Designing a minibinder against a histidine phosphatase

The target is a histidine phosphatase family protein from a Saprospiraceae bacterium.

Target sequence: MQKLIFVVRHAKSSWESPLKDLDRPLNDRGIRTAPIMAALFKDLILGPTLVISSPANRAFSTAKVFHAECQLEEPIKVVNDLYFGDEESYLESIRKVADKFRTVALFGHNPKVEDFSARVVNGYTGNVPTCAIMSFISEVNEWKEVDWSTIQYNKHYFPKELE

Starting binder: GEEDRPMNEEDRAWLAIVIANVQLQLDEIQASVEEQPDNRKYREDYEEAKQLIEELKQTGRSRDEAEDIDDELEDVFERFEYYLNHQ

Every structure and outcome here is computed, and none is measured.

1. The starting binder is the first reference. What does p.Glu67Asp + p.Asp75Ile + p.Tyr82Trp do to it? In binder helix 3, Glu67 forms a salt bridge with target Arg29, Asp75 pairs with target Arg9 and hydrogen-bonds to Asn127, and Tyr82 rests against target Asp86, Pro111 and Lys112. Result: predicted binding is much weaker, and the binder cannot be placed reliably. Losing the charge beside Arg9 may contribute, but so may either other substitution.

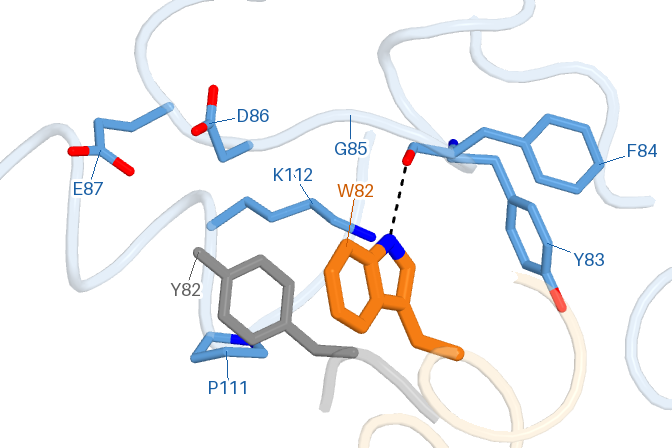
The p.Tyr82Trp site, with the old side chain gray, the new one orange and target residues, including Asp86, Pro111 and Lys112, blue. Here and below, any dashes link polar atoms that lie close in one sampled model; the text counts only contacts that most of the models share.

2. How does p.Glu74Gly + p.Val76Thr fare? In binder helix 3, Glu74 forms salt bridges with target Lys12 and Arg24 and a hydrogen bond with Ser13, while Val76 has no lasting target contact. Result: the modelled interface deteriorates sharply, leaving no dependable arrangement to inspect. Glycine removes the acidic side chain, and both new residues may loosen the helix.

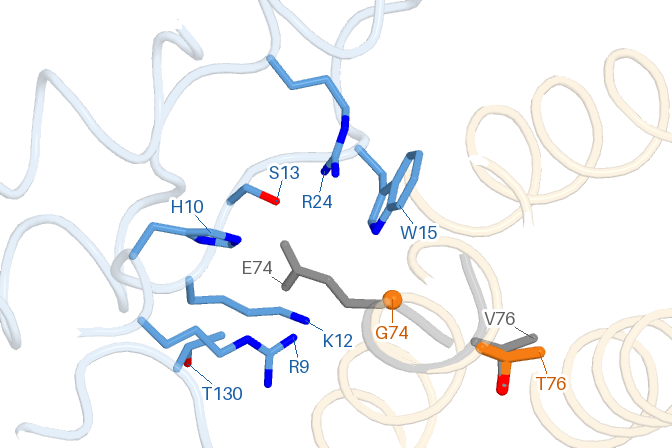
The substitutions p.Glu74Gly + p.Val76Thr, overlaid on the reference pose near target Lys12, Ser13 and Arg24.

3. What follows from p.Glu67Ala + p.Asp75Val? These binder acids pair with target Arg29 and Arg9, respectively. Result: the predicted effect is strongly negative, and the binder's position is uncertain. Nonpolar side chains probably compensate poorly for the arginines' charge, though the substitutions cannot be judged separately.

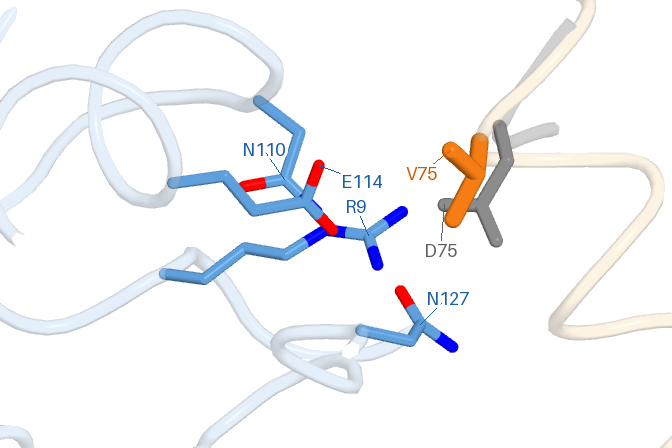
The p.Asp75Val site with target Arg9, Asn110, Glu114 and Asn127.

4. Does p.Val18Ile + p.Gln87Arg matter? Neither Val18, in binder helix 1, nor Gln87, at the binder's end, touches the target consistently. Result: the modelled interface improves, and this design becomes the reference. Ile18 lies against target Trp15, binder Asn21 stops doing so, and Arg87 finds no regular partner. The larger hydrophobic side chain may suit the indole ring, but an indirect effect of Arg87 is also possible.

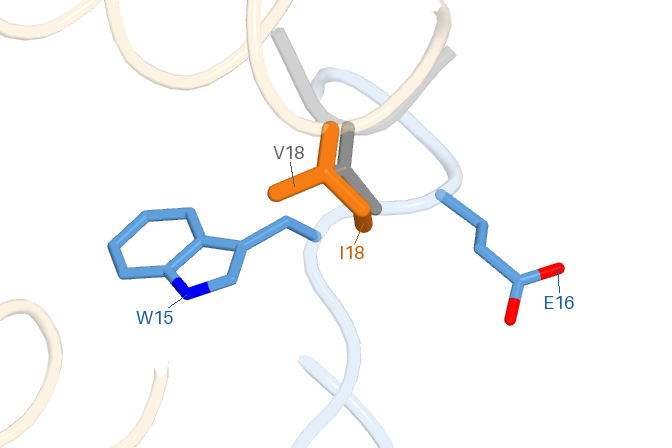
The p.Val18Ile site beside target Trp15 and Glu16.

5. What about p.Glu67Leu + p.Arg79Tyr? Binder Glu67 pairs with target Arg29, and Arg79, further along helix 3, leans on target Pro111. Result: predicted binding is weaker, so the reference stands. Leu67 still touches Arg29, which gains a salt bridge from binder Asp64. Tyr79 meets target Asn110 and hydrogen-bonds to Glu114. These gains apparently do not repay the loss of the original charged side chains.

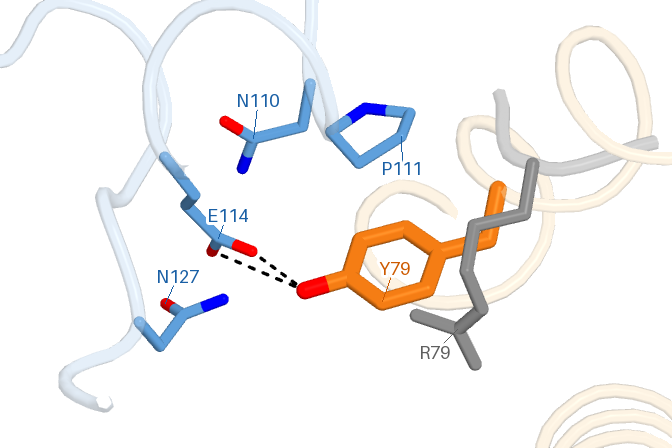
The p.Arg79Tyr site near target Asn110, Pro111 and Glu114.

6. Does p.Asp68Trp + p.Asp70Asn help or hurt? In binder helix 3, Asp68 pairs with target Lys160. Asp70 holds target Lys12 through a salt bridge and a backbone hydrogen bond, and also hydrogen-bonds to Trp15. Result: the combination is expected to hurt greatly, and no trustworthy complex emerges. Removing acids that face lysines is a plausible cause, as is the bulk of tryptophan.

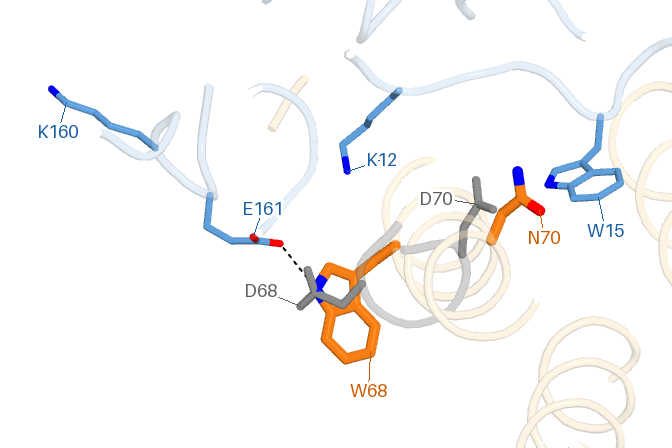
The substitutions p.Asp68Trp + p.Asp70Asn with target Lys12, Trp15 and Lys160.

7. What happens with p.Ile17Lys + p.Ile18Val? In binder helix 1, Ile17 sits against target Glu16, and Ile18 against target Trp15. Result: predicted binding is stronger, making this the reference, with Arg87 retained. Lys17 has no persistent partner and the restored Val18 only grazes Trp15, but binder Asn21 and Glu74 now lie against that ring. Lysine may suit an exposed position near an acid better than isoleucine does, and Ile18 appears dispensable.

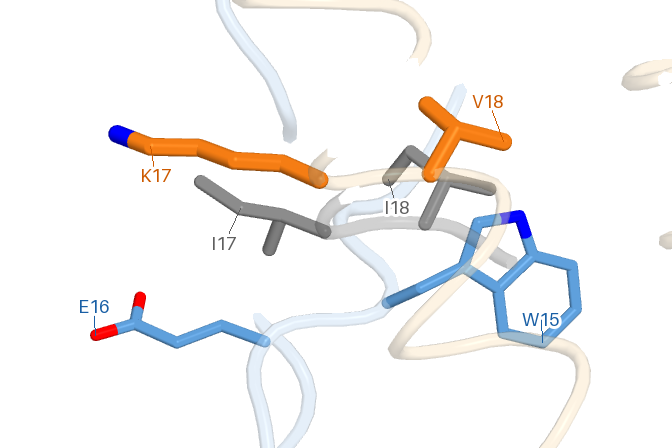
The substitutions p.Ile17Lys + p.Ile18Val beside target Trp15 and Glu16.

8. How does p.Leu73Met + p.Glu74Asp + p.Asn85Tyr compare? Along binder helix 3, Leu73 brushes target Trp15, Glu74 engages target Lys12, Ser13, Trp15 and Arg24, and Asn85 skims target Tyr83 and Phe84. Result: the modelled interface deteriorates greatly. Asp74 keeps the Lys12 salt bridge and hydrogen-bonds to Trp15, a bond binder Asp70 loses, but no longer reaches Arg24 or Ser13. Met73 makes no stable contact, while Tyr85 settles against Tyr83 and Phe84. The shorter acid may distort the polar network, although its effect is not isolated.

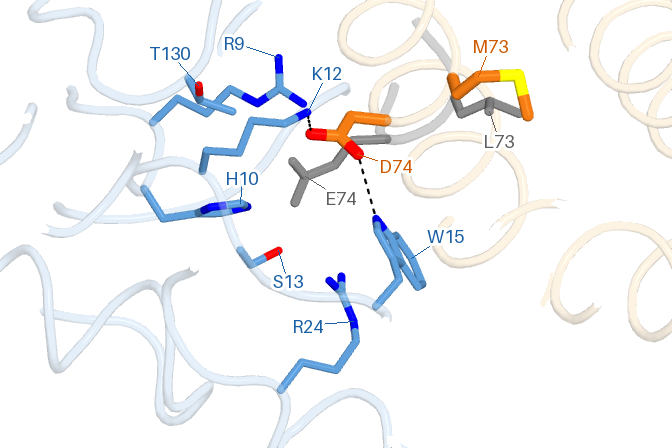
The substitutions p.Leu73Met + p.Glu74Asp near target Lys12, Ser13, Trp15 and Arg24.

9. What comes of p.Gln36His + p.Asp75Thr? Gln36, in a binder loop, has no regular target partner. Binder Asp75 pairs with target Arg9 and hydrogen-bonds to Asn110 and Asn127, but lies near the like-charged Glu114. Result: predicted binding is far weaker. His36 stays uninvolved, while Thr75 hydrogen-bonds to Arg9 and Asn110. Elsewhere, binder Val22 and Asp70 lose contacts with target Trp15. The missing salt bridge to Arg9 probably matters in this background.

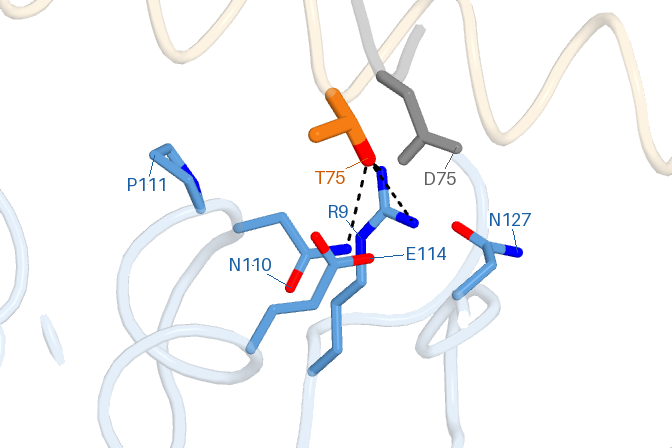
The p.Asp75Thr site among target Arg9, Asn110, Glu114 and Asn127.

10. Where does p.Glu74Gly + p.Asp75Thr lead? Between them, these adjacent binder acids form salt bridges with target Lys12, Arg24 and Arg9. Result: the predicted effect is again strongly negative, with no reliable placement of the binder. Removing both acids presumably leaves this basic patch poorly matched.

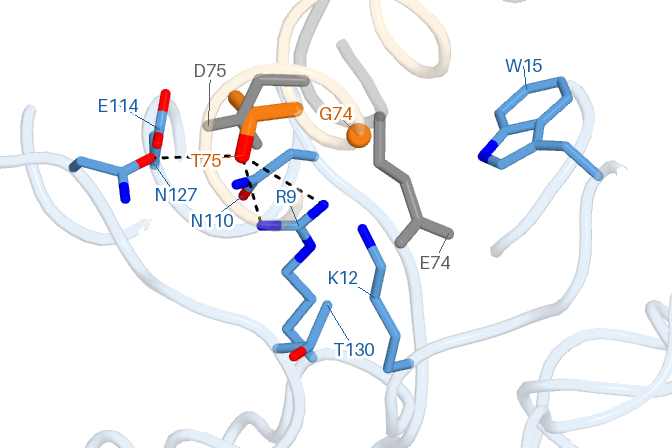
The substitutions p.Glu74Gly + p.Asp75Thr with target Arg9, Lys12 and Trp15.

11. What is the effect of p.Val22Ala + p.Glu67Pro? Val22, in binder helix 1, touches target Trp15, and binder Glu67 pairs with target Arg29. Result: this design is expected to hurt binding considerably. Ala22 and Pro67 touch the same partners, but the salt bridge is gone and the binder shifts. Its helix 1 gains contacts with target Glu16, while its Asp68 loses target Lys160. Proline may disturb helix 3 as well as removing a charge.

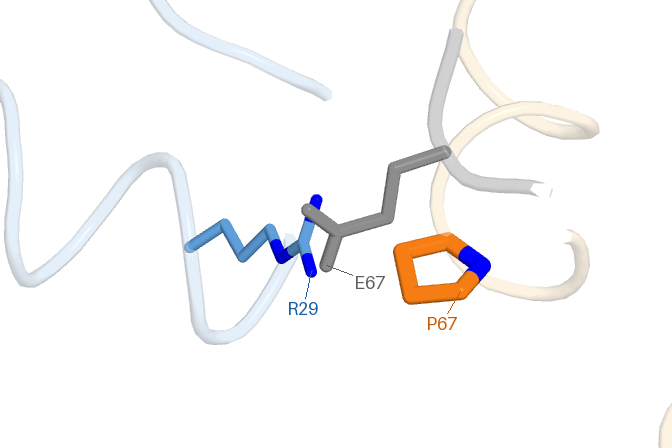
The p.Glu67Pro site beside target Arg29.

12. How does the interface respond to p.Glu67Leu + p.Asp75Thr? The original binder acids form salt bridges with target Arg29 and Arg9. Result: the modelled interface deteriorates severely. Leu67 rests on Arg29 and Thr75 hydrogen-bonds to Arg9, while binder Asp71 loses its bridges to target Arg29 and Lys160. Binder Glu74 gains one to target Arg58, but the wider loss of charge pairing seems to dominate.

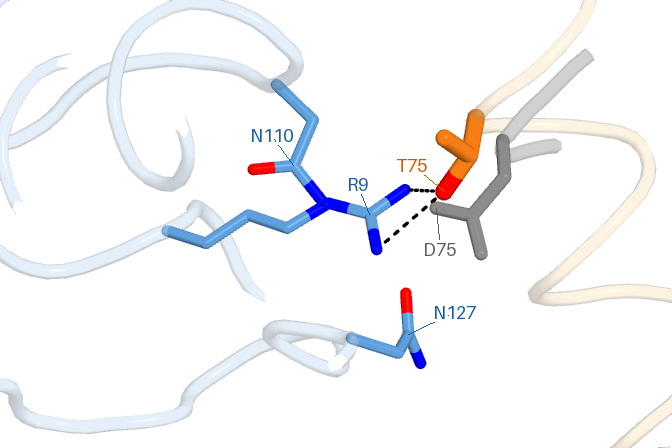
The p.Asp75Thr site with target Arg9, Asn110 and Asn127.

13. What does p.Asp70Glu + p.Glu74Gly + p.His86Arg bring? Binder Asp70 engages target Lys12 and Trp15, binder Glu74 contacts those residues plus Ser13 and Arg24, and His86, ending helix 3, touches target Asp86. Result: the predicted effect is positive, and this design becomes the reference. Glu70 lies against Trp15 and hydrogen-bonds to its backbone and to target Asn27. Gly74 scarcely reaches Trp15, and Arg86 forms a salt bridge with Asp86. Binder Trp14 and Lys17 now meet target Glu16, while the bridges to target Lys160 disappear. Since Gly74 also appears in designs 2 and 10, the longer Glu70, the new charge pair or both may compensate for it here.

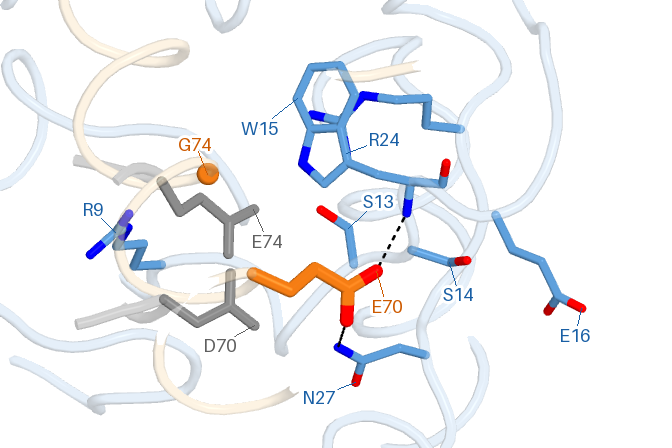
The substitutions p.Asp70Glu + p.Glu74Gly near target Trp15, Arg24 and Asn27.

14. What changes with p.Lys17Gly + p.Val22Thr + p.Gln25Arg? In binder helix 1, Lys17 touches target Glu16, while Val22 and Gln25 rest against target Trp15. Result: predicted binding is about the same, and the reference is kept. Thr22 and Arg25 maintain contact with the ring, Gly17 only brushes Trp15 and Glu16, and binder Tyr82 leaves target Asp86. Covering Trp15 may matter more than the exact side chains used.

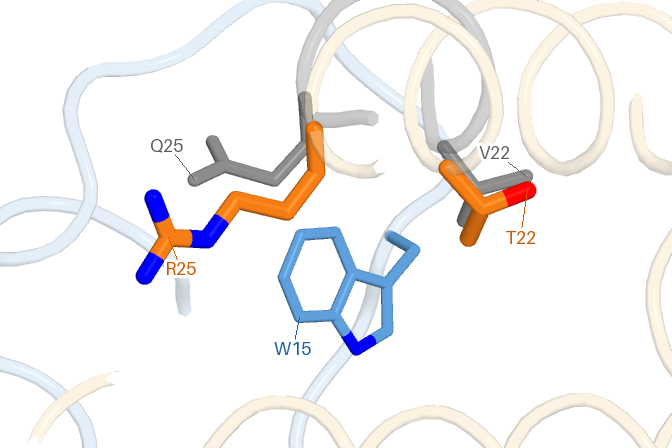
The substitutions p.Val22Thr + p.Gln25Arg beside target Trp15.

15. How does p.Glu48Lys + p.Asp75Thr turn out? Glu48, in binder helix 2, has no consistent target contact, and binder Asp75 pairs with target Arg9. Result: the predicted effect is roughly neutral, so the reference stays. Lys48 remains out of contact, Thr75 hydrogen-bonds to Arg9, and binder Glu78 gains a hydrogen bond to target His109. Given designs 9, 10 and 12, the need for a charge at position 75 seems to depend on the rest of the binder, though the contacts do not clearly show why.

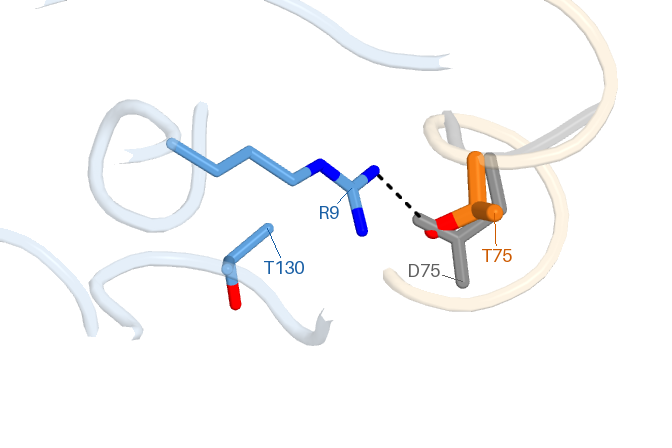
The p.Asp75Thr site with target Arg9 and Thr130.

Design 13 is the best overall, with a confidently modelled interface and far stronger predicted binding than the start. It carries p.Ile17Lys + p.Asp70Glu + p.Glu74Gly + p.His86Arg + p.Gln87Arg.

Final binder: GEEDRPMNEEDRAWLAKVIANVQLQLDEIQASVEEQPDNRKYREDYEEAKQLIEELKQTGRSRDEAEDIEDELGDVFERFEYYLNRR

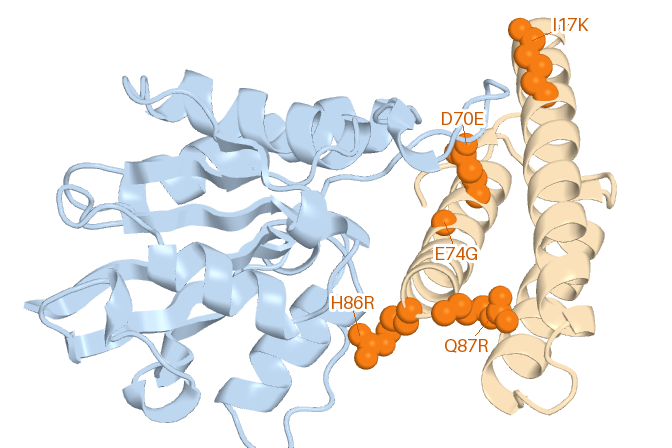
The whole final complex, with the target pale blue, the binder pale orange and side chains that differ from the start as orange spheres.

The predictions favor an acidic face on binder helix 3: Asp64, Glu67, Asp68 and Asp71 around target Arg29, Asp71 also reaching target Lys12, and Asp75 and Glu78 against target Arg9. They also favor surrounding target Trp15 with hydrophobic side chains, here binder Val18, Val22 and Phe77, joined by Gln25, while polar Asn21 and Glu70 hydrogen-bond to its backbone. Toward the end of helix 3, aromatic Tyr82 covers target Pro111 and Lys112, and basic Arg86 complements target Asp86.

Binder positions 17, 22 and 25 appear to allow some variety. The predictions argue against stripping several acids from helix 3, replacing Glu67, or putting a nonpolar residue at position 75, although all this evidence comes from combined substitutions. Gly74 and Thr75 are tolerated only in designs that also carry Glu70 and Arg86, so neither should be assumed safe elsewhere.